# Fitting a nanobody to a mixed oily and charged surface on HupH

The chemical problem at this site is that oily and charged groups lie side by side. A helix presents methionine and valine among glutamates, and nearby strands add tyrosines, leucine and more charges. A binder has to cover the nonpolar patches without stranding polar groups away from water.

The target is a HupH hydrogenase expression protein C-terminal domain-containing protein from Veillonella, possibly shown here as a single domain.

Target sequence: MIESYGNVQAILRELQLALKRLRETGETHTIYIEKTGLTMEEQVEVMETLGRGNITINFTETDQPVEWYETQFSGIWLGTFRNARDEAIVYTLEVGRYPSLCGAFDEDIETAEDELQTWIDAADM

Starting nanobody: QVQLVETGGGLVQPGGSLRLSCTASGFLSDDDWLTWYRQAPGKQRELVAVIQPGIGYINYTDSVRGRFTISRDNTKNMVYLQMNSLKPEDTAVYYCNVFGNSSWGQGTQVTVSS

A model of the two together, with the target as the first chain:
Amino acid sequence: MIESYGNVQAILRELQLALKRLRETGETHTIYIEKTGLTMEEQVEVMETLGRGNITINFTETDQPVEWYETQFSGIWLGTFRNARDEAIVYTLEVGRYPSLCGAFDEDIETAEDELQTWIDAADM
Amino acid sequence: QVQLVETGGGLVQPGGSLRLSCTASGFLSDDDWLTWYRQAPGKQRELVAVIQPGIGYINYTDSVRGRFTISRDNTKNMVYLQMNSLKPEDTAVYYCNVFGNSSWGQGTQVTVSS
Repeated sequence: MIESYGNVQAILRELQLALKRLRETGETHTIYIEKTGLTMEEQVEVMETLGRGNITINFTETDQPVEWYETQFSGIWLGTFRNARDEAIVYTLEVGRYPSLCGAFDEDIETAEDELQTWIDAADM
Repeated sequence: QVQLVETGGGLVQPGGSLRLSCTASGFLSDDDWLTWYRQAPGKQRELVAVIQPGIGYINYTDSVRGRFTISRDNTKNMVYLQMNSLKPEDTAVYYCNVFGNSSWGQGTQVTVSS
């Protein structure tokens, strides 16, 4: 149907505007695919159009494993969030220089700093 | 373009099961969006199931969710649709395809008769 193309185009335009905002301000943007109101065929068309680029990121050893891949459009990432039974429960399109969950948090960096000191101290034997 | 051949259709009673098979003439990549559609007489072709093996995406239209299962055998270049708990409203010609491919097979007739 011609109308389904228009819904896909609207999502692609939202992503394009989000890329501009990212470049100009650094602000990220997330679309939850299941909450868009797109039909299954429209969701597939969006994801197929965006394609797959060269970067895949896996966040493992957590009760919420996540895989992202960068699409063929720099700064647009498809994320697959899984539950503890390895079932995909959320799909996202995130506009960012990298998926926001991939960065080290300040608290974890501080912990790593302290833990590394322990190794430095042990080497001084 | 990929050529598709659908098999496994037939006549079945309500509540019965069928397994449809799809053979592709060309290579099916893990990045391909593999689909099953159906078309009842006088109606538009509708997407009923999709799998993208590379990211593990699987989805179904609401009317078949929980009853149909799409799967892929990468080594045999084949796509399957396991159909359980069949209903008269599932009666249609079933087609497999790769999303975006303009070439369609002849399909396979599924008839659920009460």

Nothing here is measured: every structure is computed, and every outcome is inferred from those predictions. Numbering runs sequentially along each chain, with no antibody scheme.

At the start, the binder's W33 (CDR1), L47 (framework), V50 and N59 (CDR2) and F99 (CDR3) rest on the target's helix, from M40 to E48. The binder's I55 and Y57, also in CDR2, reach the target's strand residues Y69 and Y91. Each step makes one or two swaps in the binder and is compared with the parent sequence, the best design so far.

## 1. Position 33

Swapping W to F at position 33 is predicted to be tolerated, with little change overall. The smaller CDR1 ring covers the same target residues, V44, M47 and E48, suggesting that the full indole is unnecessary. Elsewhere, binder D31 gains a salt bridge to target R52, while binder Y37 loses its hydrogen bond to target E41. The parent sequence keeps W33.

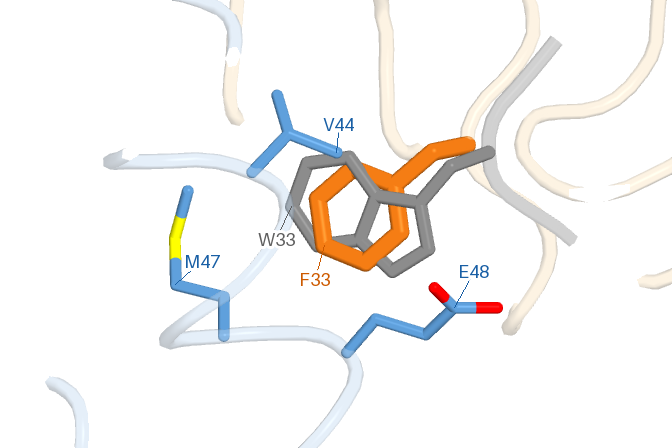
W to F at position 33 beside target V44, M47 and E48, with the old side chain gray, the new one orange and target residues blue. Throughout, dashed lines are the polar contacts of just the one model drawn; only those that persist from model to model count as bonds in the text.

## 2. Positions 57 and 99

Together, Y to T at position 57 and F to Y at position 99 are predicted to be severely damaging. No reliable pose emerges, and both swaps are dropped. Threonine removes a ring that lay on target M47 and Y91, while tyrosine adds a hydroxyl to one that lay on target E41, V44, E45 and E48. Either could be responsible.

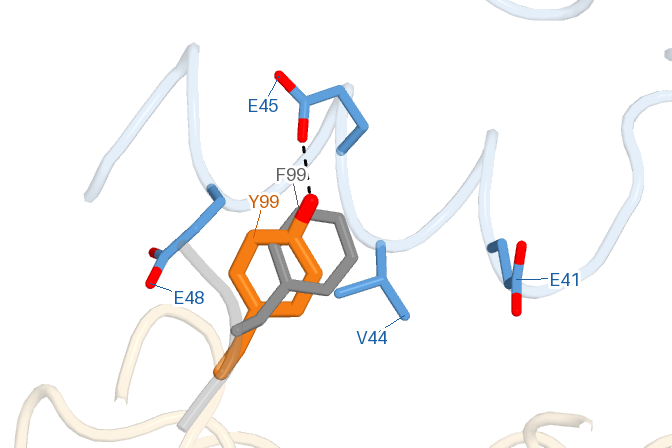
F to Y at position 99, with target E41, V44, E45 and E48.

## 3. Positions 59 and 99

N to F at position 59, paired with F to Y at position 99, is also predicted to be very damaging. Binder N59 touches target M40, a reasonable partner for a ring if there is room, but the complex cannot be modelled with confidence. The tyrosine swap recurs without being tested alone, so it remains only a suspect. The parent sequence stands.

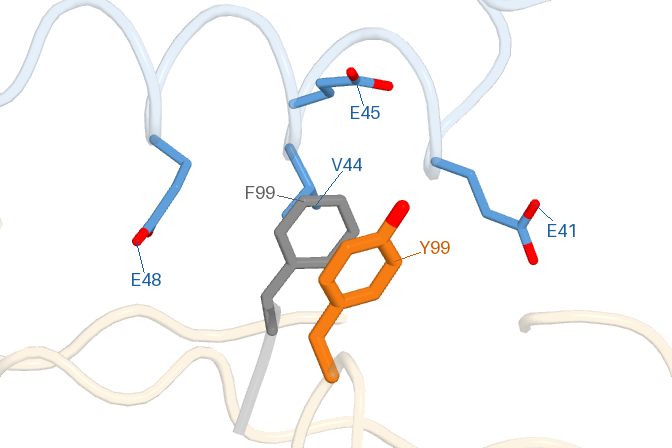
Target E41, V44, E45 and E48 around the swap of F to Y at position 99.

## 4. Positions 56 and 99

Combining G to N at position 56 with F to N at position 99 is predicted to be highly damaging. The binder's placement becomes uncertain, and neither swap is kept. G56 in CDR2 only grazes target R82 and Y91, but glycine permits backbone shapes that other residues resist. At 99, asparagine gives up the ring's broad surface against the helix.

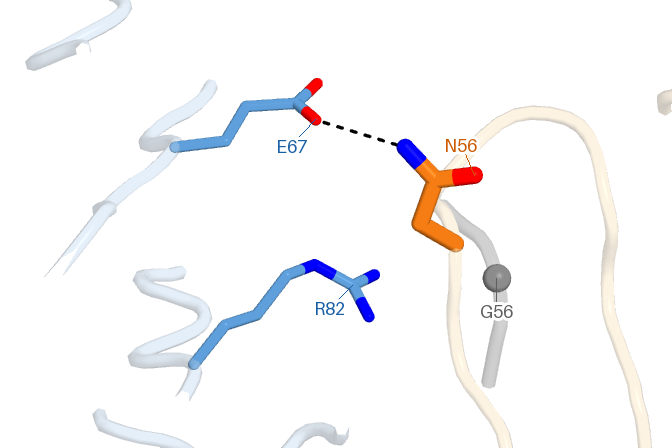
G to N at position 56, with target E67 and R82.

## 5. Positions 59 and 99

Swapping N to D at position 59 and F to D at position 99 is predicted to be severely damaging. Two carboxylates replace neutral groups that faced the target's M40 and its glutamate-rich helix. Repulsion or the cost of shedding water may contribute, but there is no dependable pose to check. Both are discarded.

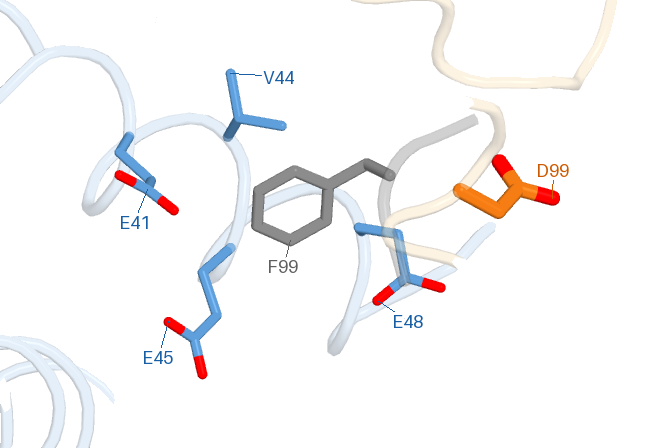
F to D at position 99, laid onto the earlier design's pose, with target E41, V44, E45 and E48.

## 6. Positions 31 and 99

D to Y at position 31, together with F to E at position 99, is predicted to be advantageous. In CDR1, D31 only brushed target R52; Y31 lies against R52 and Y69 and hydrogen-bonds to E67. Tyrosine suits such a corner, offering a flat face to arginine and a hydroxyl to glutamate.

Binder E99 retains only target V44 of the four residues F99 touched, and binder Y37 loses its bond to target E41. Meanwhile binder I55 gains packing on target L78 and Y91, plus a backbone hydrogen bond to Y91. This step cannot divide the credit. Both swaps enter the new parent sequence.

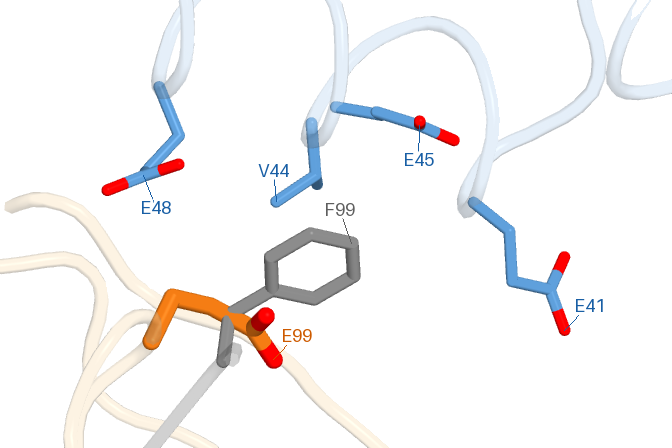
F to E at position 99, with target E41, V44, E45 and E48.

## 7. Position 99

On its own, E to L at position 99 is predicted to be strongly damaging. Leucine touches target E48 instead of V44, and binder I55 loses contact with target Y69. That distant loss hints at a shift in how the binder sits, though the contacts do not explain the size of the penalty. E99 stays.

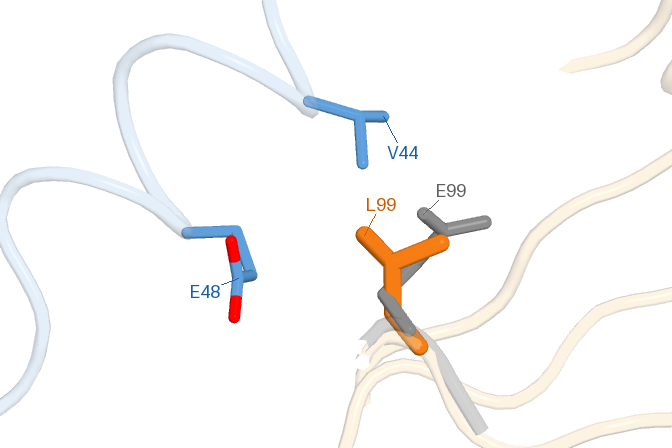
E to L at position 99, with target V44 and E48.

## 8. Positions 50 and 56

The pairing of V to L at position 50 and G to D at position 56 is predicted to be very damaging. No convincing complex forms in the model. Binder V50 sits on target M40 and V44, where leucine may fit poorly. G56 now makes a backbone hydrogen bond to target Y91, which a side chain might disturb. Both original residues remain.

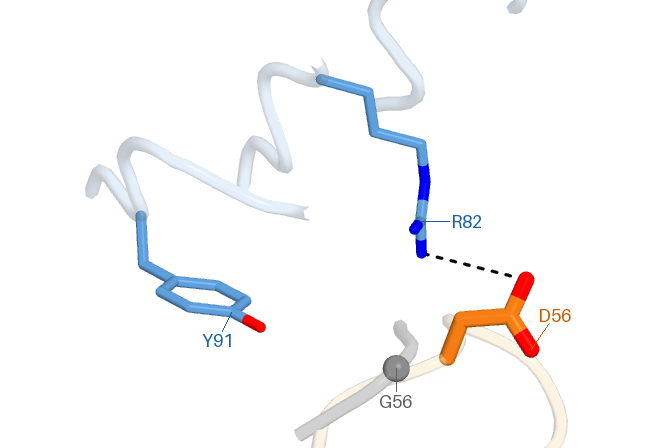
G to D at position 56, with target R82 and Y91.

## 9. Positions 50 and 54

V to T at position 50 with G to D at position 54 is predicted to be severely damaging. Threonine keeps valine's shape but offers a hydroxyl to the oily target M40 and V44. Aspartate adds charge where a CDR2 glycine skimmed target E67 and R82. With the pose unresolved, these explanations cannot be separated, and the pair is set aside.

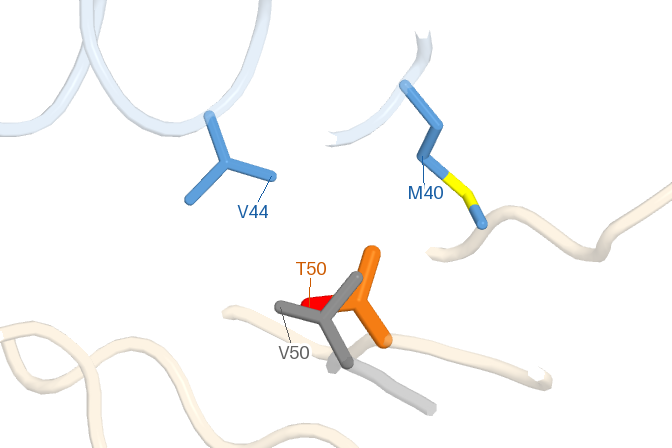
V to T at position 50, with target M40 and V44.

## 10. Positions 50 and 57

Swapping V to I at position 50 and Y to D at position 57 is predicted to be highly damaging, leaving no trustworthy pose. Isoleucine adds just one carbon. Aspartate removes a tyrosine that covers target M47 and Y91 and hydrogen-bonds to Q43 and, through its backbone, to Y91. That looks the larger disruption, although neither swap is isolated. The parent sequence is unchanged.

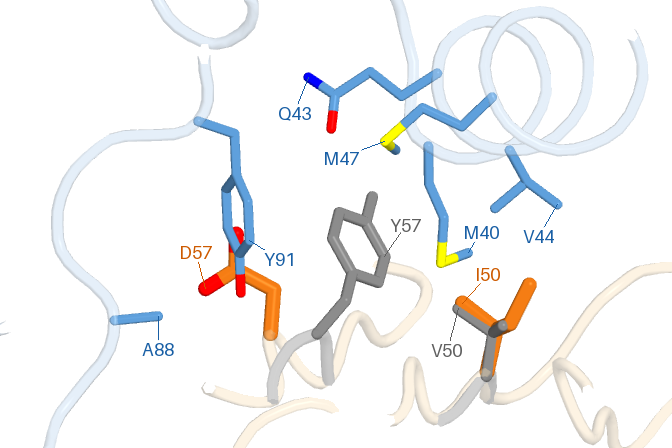
Y to D at position 57 and V to I at position 50, laid onto the earlier design's pose, with target M40, Q43, V44, M47, A88 and Y91.

## 11. Position 31

Reverting Y to D at position 31 is predicted to be strongly damaging. Aspartate forms a salt bridge with target R52, but the ring's packing on R52 and Y69 and its bond to E67 disappear. Since E99 is still present, this isolates the value of Y31 in this background: one charge pair apparently cannot replace it. Y31 is retained.

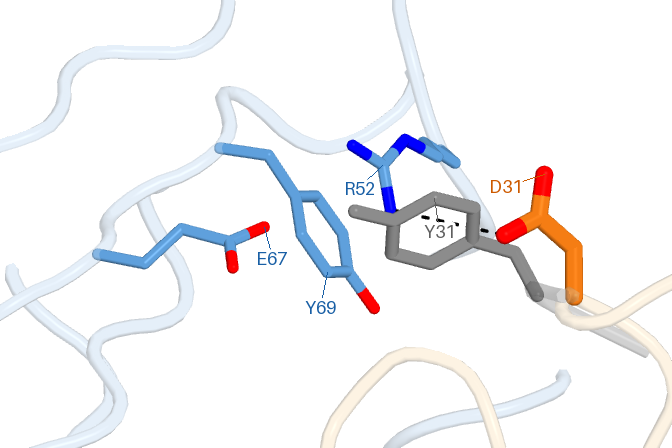
Y to D at position 31, with target R52, E67 and Y69.

## 12. Positions 59 and 100

Made together, N to D at position 59 and G to T at position 100 are predicted to be very damaging. The model settles on no clear arrangement, and both are dropped. Aspartate again puts charge beside target M40. Binder G100 has no lasting target contact, but a branched side chain there could reshape CDR3.

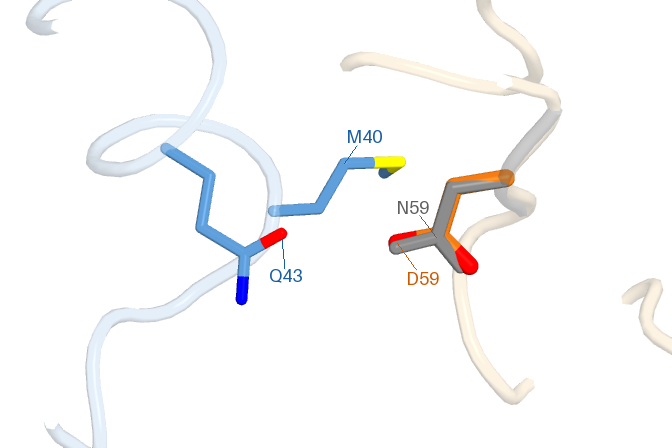
N to D at position 59, laid onto the earlier design's pose, with target M40 and Q43.

## 13. Position 31

Y to R at position 31 is predicted to be severely damaging. Arginine could in principle pair with target E67, but it would also approach the like charge of R52, and no credible pose results. With step 11, this suggests that a neutral ring suits this corner better than either charge. The parent sequence keeps its tyrosine.

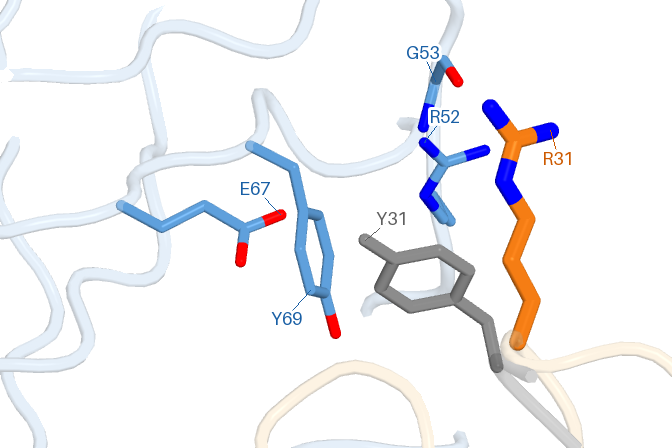
Y to R at position 31, laid onto the earlier design's pose, with target R52, G53, E67 and Y69.

## 14. Positions 52 and 54

Q to Y at position 52 plus G to Q at position 54 is predicted to be highly damaging. Both CDR2 residues gain contacts: Y52 rests on target Y69, and Q54 touches target R52 and hydrogen-bonds to E67. However, binder Y31 loses its hold on target E67 and Y69, and binder W33 loses target E48. The newcomers seem to compete with Y31 for its partners, and neither is kept.

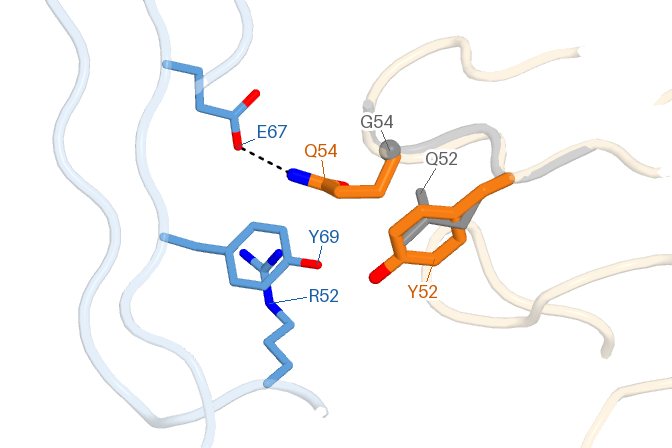
G to Q at position 54 and Q to Y at position 52, with target R52, E67 and Y69.

## 15. Position 52

Shortening Q to N at position 52 is predicted to be advantageous. Binder Q52 scarcely reached target Y69, and N52 makes no consistent target contact, so the contacts do not explain the gain. A shorter side chain may leave its neighbors more room or steady the loop. N52 joins the parent sequence.

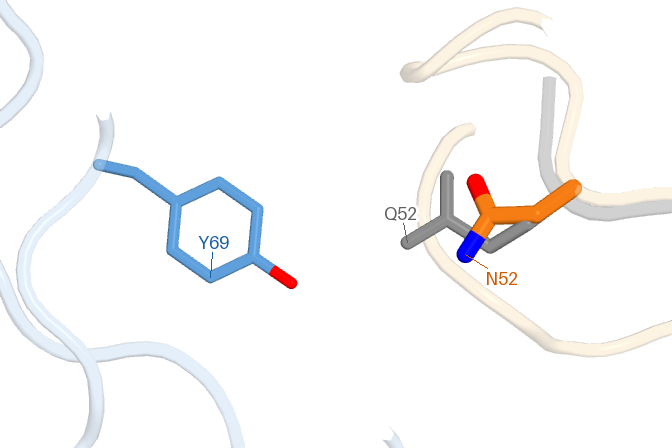
Q to N at position 52, with target Y69.

## 16. Position 55

Trimming I to V at position 55 is predicted to be severely damaging. Isoleucine fits against target Y69, L78 and Y91, with its backbone bonded to Y91. Losing one carbon leaves the binder without a well-defined pose, which suggests that this nonpolar patch needs isoleucine's full reach. I55 stays.

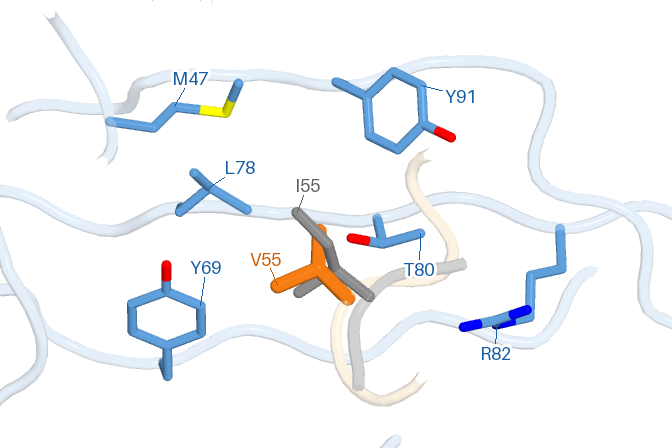
I to V at position 55, with target M47, Y69, L78, T80, R82 and Y91.

## 17. Positions 33 and 99

W to F at position 33 with E to P at position 99 is predicted to be tolerated, performing about as well as the parent sequence. F33 again covers target V44, M47 and E48. P99 touches target E48 instead of V44, just as leucine did, so that switch alone cannot explain step 7. An acid at 99 appears dispensable in this combination. Neither swap is carried forward.

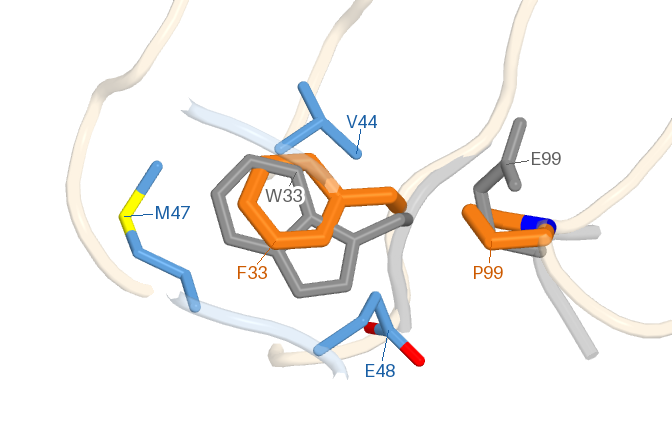
W to F at position 33 and E to P at position 99, with target V44, M47 and E48.

## What this target wants from a binder

The best design comes from step 15 and carries D to Y at position 31, Q to N at position 52 and F to E at position 99. It is predicted to be far better than the start, with moderate confidence in the modelled interface.

Final nanobody: QVQLVETGGGLVQPGGSLRLSCTASGFLSDYDWLTWYRQAPGKQRELVAVINPGIGYINYTDSVRGRFTISRDNTKNMVYLQMNSLKPEDTAVYYCNVEGNSSWGQGTQVTVSS

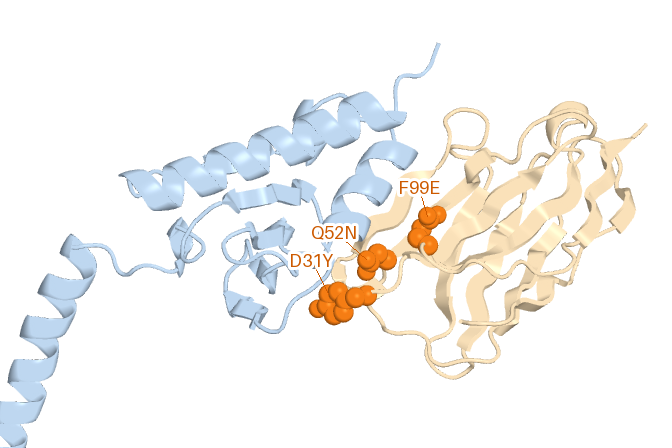
The whole final complex, with the target pale blue, the binder pale orange and side chains that differ from the start as orange spheres.

The predictions most clearly favor tyrosine at binder position 31, spanning target R52, E67 and Y69, and isoleucine at 55, against target Y69, L78 and Y91. Position 33 accepts either W or F over target V44, M47 and E48. At 52, the short asparagine is preferred to glutamine.

The models also support keeping binder L47, V50 and N59 around target M40, G56 and Y57 along target Y91, and glycine at 54. This evidence is weaker, since L47 is never varied and the others change only in pairs. Position 99 follows no simple rule: E serves, as does P alongside F33, while L fares badly.

The predictions argue against D or R at 31, a shorter side chain at 55, and added bulk in CDR2 that gains contacts at the expense of those Y31 already makes.